# Mutational analysis of a minibinder against an Imm1 family immunity protein

The target is an Imm1 family immunity protein from Allokutzneria.

Target sequence: MIDVIFRDLSTSDGRQVGLQARTADDVEQVIDALAQPKSASGMVTHDGRELWEGKYPDHELVVVIDGELDLGALYYWDRDTPRARTLGPGGGPDFEDENVDFPPASWLPRAQIANALAEFIATGHRPTCVTWQAIPQTW

Starting binder sequence: DEEVEEAEEILEEFKELSLNLDPDDLYFLYRSFLKQIKKGAVDSSPASQQEFNKIIDELKKPYKERQKELYDEERRERRRRR

All structures and binding effects described here are computed predictions, not experimental measurements.

## E13→W and V42→Q

In the starting design, the first incumbent, binder E13 forms a salt bridge with target K55, and binder V42 rests against target Q16 and G18. Together, E13→W and V42→Q loosen the binder's predicted hold. W13 trades the salt bridge for contact with target Y56, while Q42 meets target I5 and G18. Either the lost charge pair or a polar amide beside a hydrophobic side chain could be responsible.

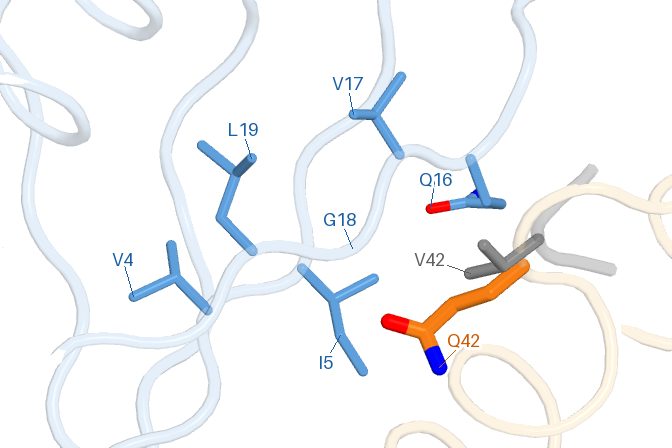
Binder V42→Q near target I5, Q16 and G18, with the old side chain gray, the new one orange and target residues blue. Each close-up shows one of several predicted models, with close polar atoms joined by dashes; the text counts only contacts that most of the models share.

## F33→S

F33→S removes a ring on the binder's second helix that lies against target Y56. The predicted verdict is improved binding, and this variant becomes the incumbent. S33 only grazes target Y56, but binder Q36 now reaches target P57. A smaller side chain may let the helix settle more comfortably against this target loop.

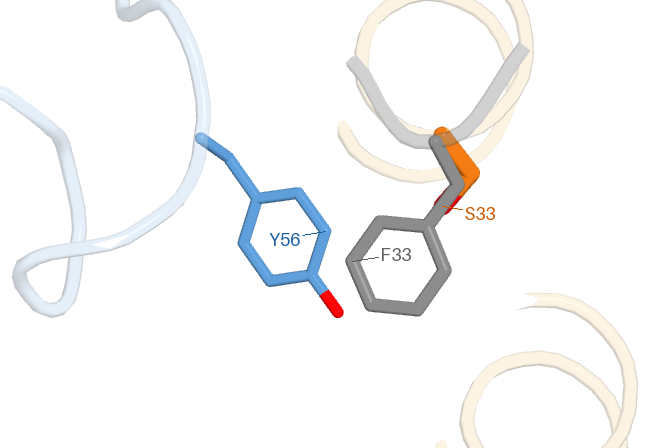
Binder F33→S beside target Y56.

## L34→V and E74→D

Binder L34 contacts target M43, while E74, on the binder's third helix, just brushes target W139. The variant carrying L34→V and E74→D is expected to bind more weakly than the incumbent. V34 still meets target M43 and D74 contacts target W139, but binder V42 loses target Q16. Valine's shorter reach and lower helix propensity may matter, although the two mutations are not separated.

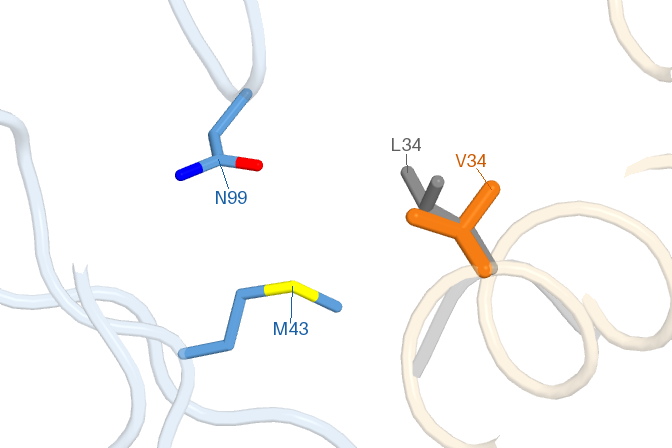
Binder L34→V with target M43 and N99.

## E13→R

E13→R reverses the charge of a residue on the binder's first helix that pairs with target K55 and hydrogen-bonds to target Y56. The modelled hold is neither tighter nor looser, so the incumbent stays. R13 only skims target E53 and Y56, while binder D43 gains a salt bridge to target R15. The original bonds appear dispensable, or their loss is offset.

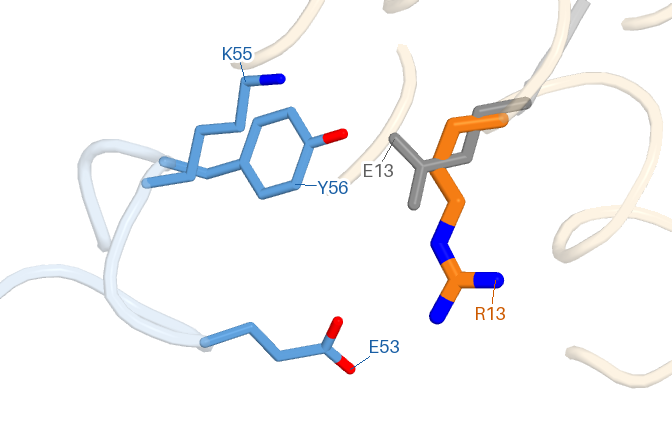
Binder E13→R near target E53, K55 and Y56.

## S32→G and V42→A

Binder S32 touches target Y56 and hydrogen-bonds to the backbone of target P57; binder V42 covers target I5, Q16 and G18. With S32→G and V42→A, predicted binding holds steady, and neither is kept. G32 has little contact with the loop, A42 meets target Q16 and V17, and binder K39 pairs with target D3. Gains elsewhere may balance what the smaller residues give up.

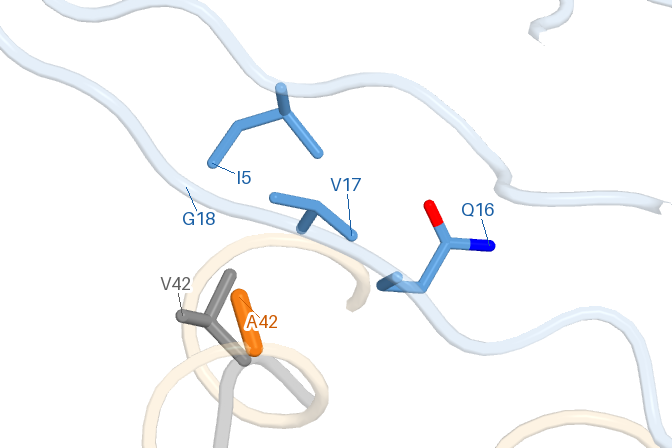
Binder V42→A with target I5, Q16, V17 and G18.

## L34→F and Q49→M

L34→F enlarges a binder residue facing target M43, and Q49→M replaces one lying along target R15. This variant is expected to bind on par with the incumbent, which remains. F34 reaches target E98 and N99 as well as M43, and M49 touches target D13 and R15. Binder R31 shifts its hydrogen bond to the backbone of target N99. The wider contacts bring no evident net benefit.

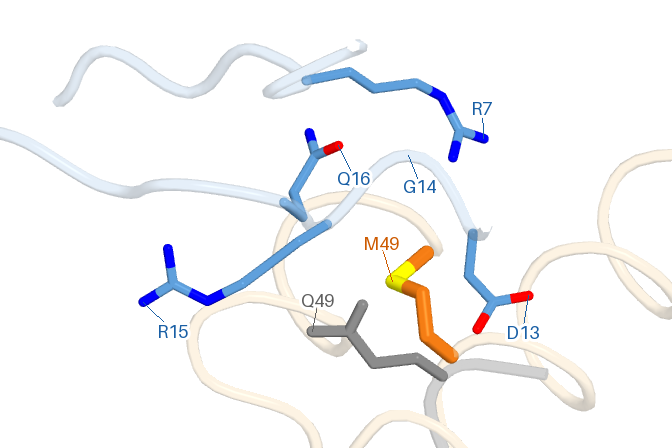
Binder Q49→M near target R7, D13 and R15.

## D43→P

Binder D43, at the end of the second helix, has only glancing contact with target R15 and Q16. Under D43→P, the predicted hold becomes far looser. P43 makes no lasting target contact, and binder K38 sits close to the like-charged target R7. Proline lacks an amide hydrogen and restricts the backbone, so it plausibly distorts the helix end and displaces neighbouring interface residues.

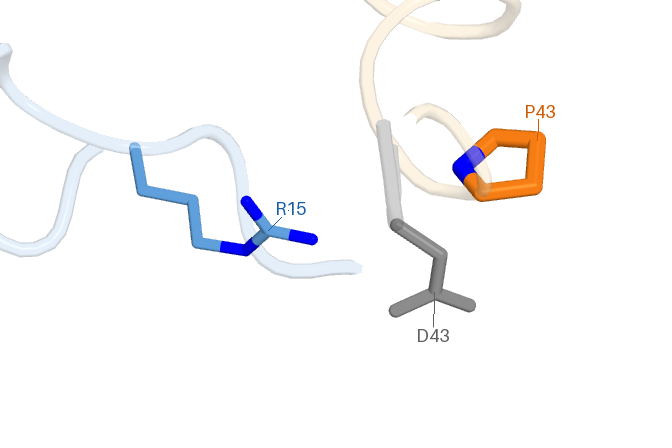
Binder D43→P near target R15.

## Y27→M

Binder Y27 hydrogen-bonds to target Y75 and nestles against target W77 and R83. The computed verdict on Y27→M is greatly worsened binding. Methionine keeps the latter contacts but loses the hydrogen bond; binder R31 also loses target W77, and binder L34 loses target M43. The rigid ring and its hydroxyl probably help position this whole stretch of helix.

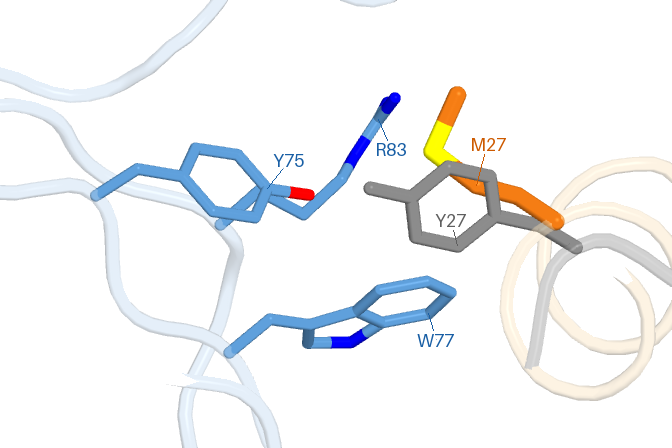
Binder Y27→M among target Y75, W77 and R83.

## Y27→Q and K38→Y

Y27→Q replaces the same binder tyrosine, while K38→Y replaces a lysine that touches target Q16 and M43 and pairs with target E98. The variant is predicted to bind far more weakly than the incumbent. Q27 hydrogen-bonds to target Y75 and R83 but leaves target W77. Y38 adds target I5 and R7 and exchanges the salt bridge for a hydrogen bond. Given the methionine result, losing the ring at binder position 27 is a likely cause, though Y38 may contribute.

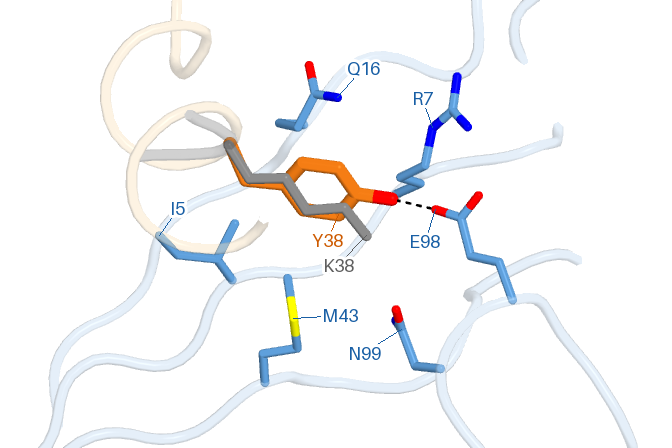
Binder K38→Y with target I5, R7, Q16, M43 and E98.

## L29→F

Binder L29 sits against the rings of target W52 and Y56. The modelled effect of L29→F is a looser hold. Phenylalanine retains both partners, yet binder R31, L34 and K35 lose contact with target W77, M43 and I5, respectively. Extra bulk against the loop may lever the helix away from the target's strands.

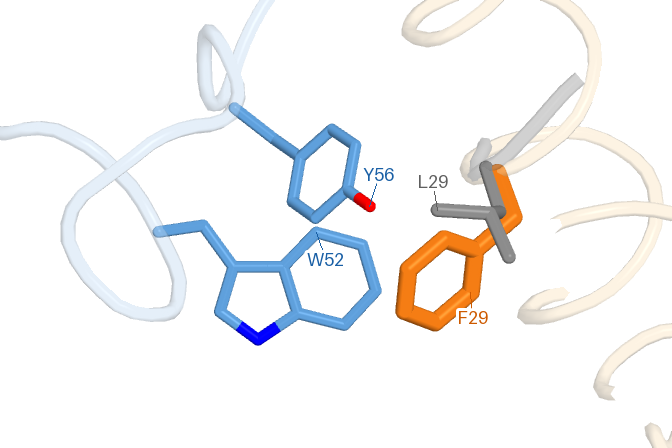
Binder L29→F beside target W52 and Y56.

## E13→R and R31→I

Binder E13 bonds to target K55 and Y56. Binder R31 forms a salt bridge with target E60, lies against target W77 and N99, and hydrogen-bonds to the latter. With E13→R and R31→I, predicted binding worsens sharply. R13 pairs with target E53, while I31 merely touches target E60. Because E13→R alone is neutral, the loss of R31's charge and reach is the likelier cause.

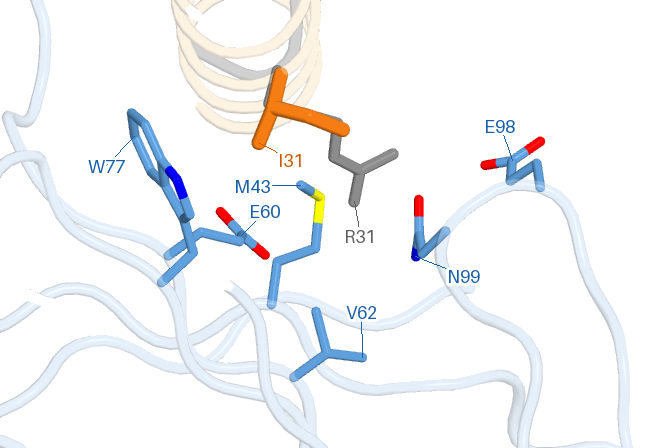
Binder R31→I among target E60, W77 and N99.

## E13→D and K38→E

E13→D shortens the binder's partner for target K55 and Y56, and K38→E reverses the charge that pairs with target E98. Binding is expected to match that of the incumbent, which is retained. D13 keeps the bridge to target K55. E38 still touches target Q16 and M43 but now pairs with target R7. With opposite target charges nearby, this position can apparently find a partner either way.

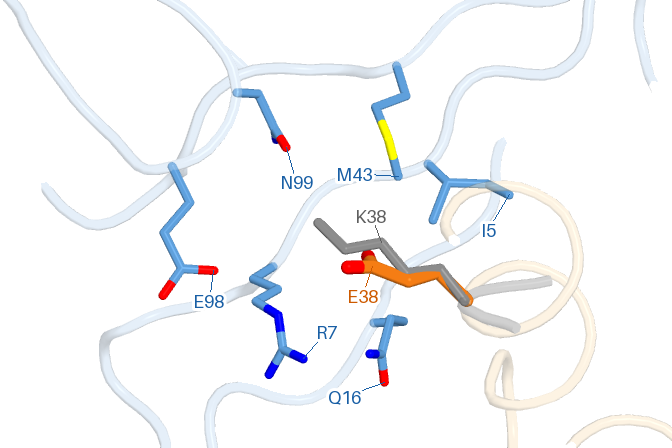
Binder K38→E with target R7, Q16, M43 and E98.

## L34→F

Here L34→F, at the binder's contact with target M43, is made alone. The predicted hold loosens. F34 adds target E98, but binder K35 loses target I5 and T45, suggesting that the ring disturbs its neighbour's fit. Since the earlier pairing with Q49→M is neutral, that mutation may have compensated.

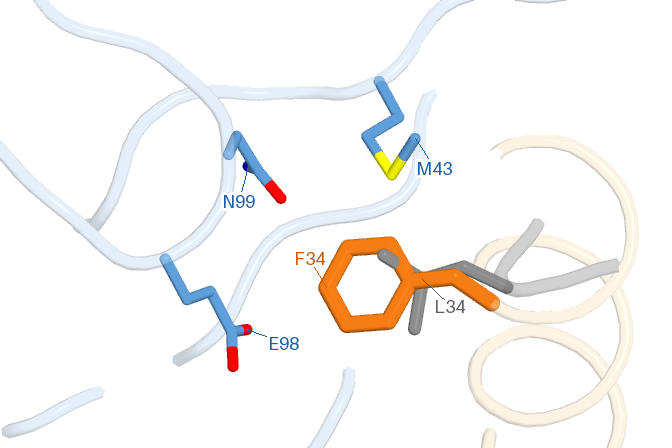
Binder L34→F near target M43, E98 and N99.

## D24→E and F28→I

Binder D24 forms a salt bridge with target R83, and binder F28 lies among target W52, W77 and R79. The computed verdict on D24→E with F28→I is steady binding, leaving the incumbent in place. E24 preserves the bridge, and I28 keeps both tryptophans while losing target R79. Retaining an acid and a hydrophobic side chain seems sufficient here.

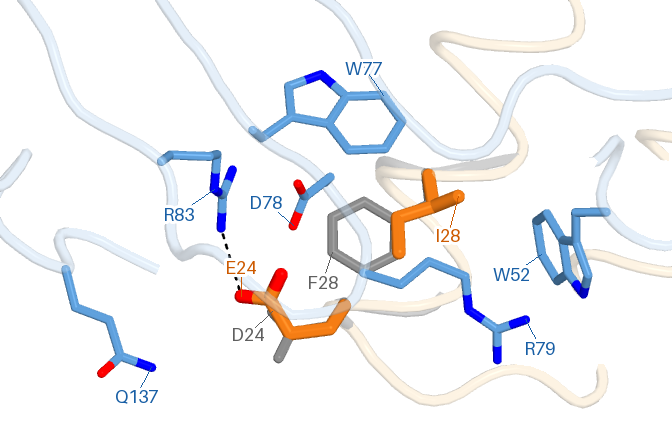
Binder F28→I and D24→E with target W52, W77, R79 and R83.

## Q36→L and Q49→D

Binder Q36 touches target P57, and binder Q49 touches target R15. The variant with Q36→L and Q49→D is expected to bind more strongly than the incumbent and replaces it, carrying F33→S forward too. L36 spreads across target K55, Y56 and P57, while D49 contacts target D13 and forms a salt bridge with target R15. Both nonpolar coverage of the loop and the new charge pair are plausible gains, but neither is tested alone.

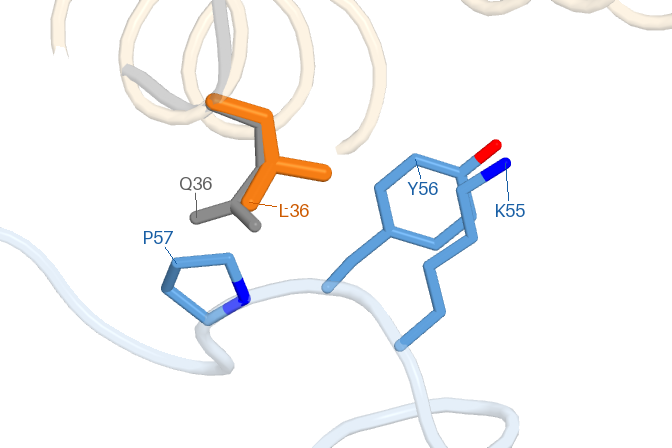
Binder Q36→L beside target K55, Y56 and P57.

## A41→F and D43→N

Binder A41 rests on target Q16 and hydrogen-bonds through its backbone to target R15; binder D43 now has no persistent target contact. A41→F and D43→N together make the modelled hold much looser. F41 loses that bond and scarcely reaches target Q16, although N43 bonds to target R15 and the Q16 backbone. Binder R31 and K38 lose their hydrogen bonds to target N99. The helix end may rearrange, through either mutation or both.

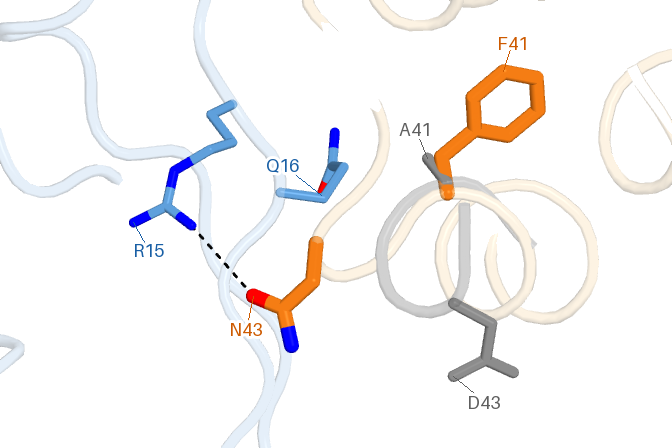
Binder A41→F and D43→N near target R15 and Q16.

## S33→H

S33→H puts a ring back where the binder's serine makes only faint contact with target Y56. The predicted verdict is worsened binding. H33 leans on target Y56, but binder R31 loses its contact with target W77 and its hydrogen bond to target N99. As with the original phenylalanine, a ring here seems to gain local contact at the expense of the wider fit.

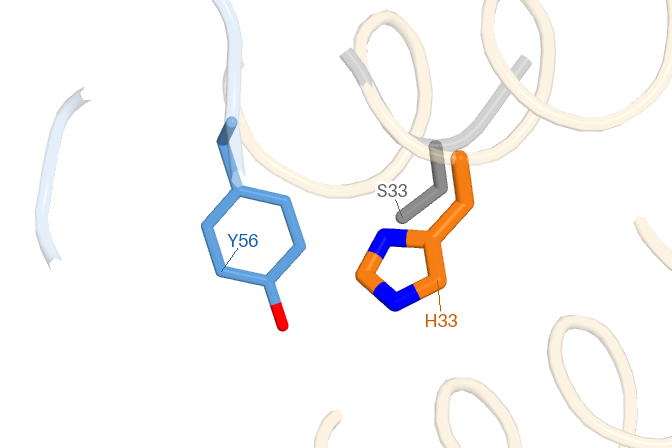
Binder S33→H beside target Y56.

## V42→A

V42→A trims a binder side chain that now spans target I5, Q16, V17 and G18. The variant is expected to bind about as well as the incumbent and is not adopted. A42 retains only target Q16, while binder K39 picks up target I5, which may offset the loss.

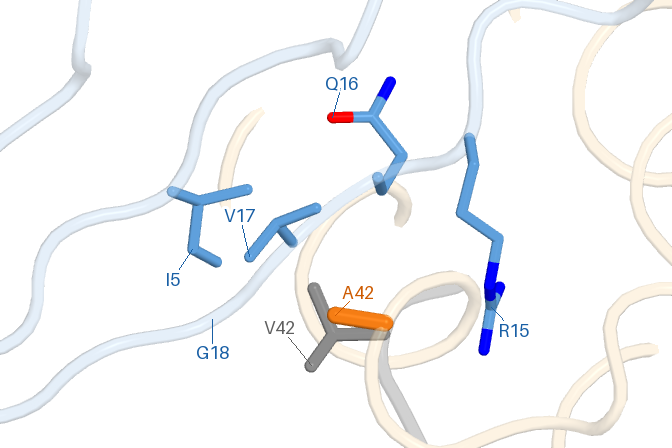
Binder V42→A with target I5 and R15 through G18.

## The resulting design

The best design overall carries F33→S, Q36→L and Q49→D. It is predicted to bind better than the starting design, and its interface is modelled with confidence.

Final binder sequence: DEEVEEAEEILEEFKELSLNLDPDDLYFLYRSSLKLIKKGAVDSSPASDQEFNKIIDELKKPYKERQKELYDEERRERRRRR

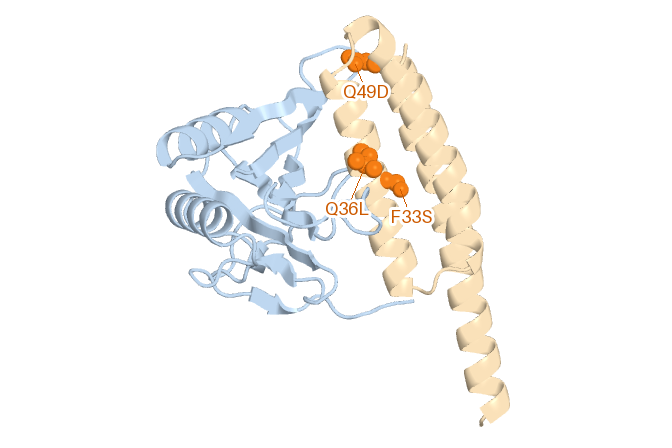
The final complex, with the target pale blue, the binder pale orange and side chains that differ from the start as orange spheres.

## What the predictions favor

The binder's second helix carries most of the interface. The predictions most clearly favor tyrosine at binder position 27, against target Y75, W77 and R83, and arginine at binder position 31, reaching target E60 and N99. They prefer leucine to phenylalanine at binder positions 29 and 34, and a small serine at 33. Leucine at binder position 36, over the target's K55 to P57 loop, and aspartate at binder position 49, opposite target R15, are favored as a pair.

Other binder positions are more permissive: 13 accepts either charge and 42 accepts alanine, while paired mutations tolerate glutamate at 24 or 38, isoleucine at 28 and glycine at 32. The predictions argue against rings at 29, 33 and 34, proline at 43, and A41→F combined with D43→N. Against this target, added local contact appears useful only when the rest of the helix stays seated.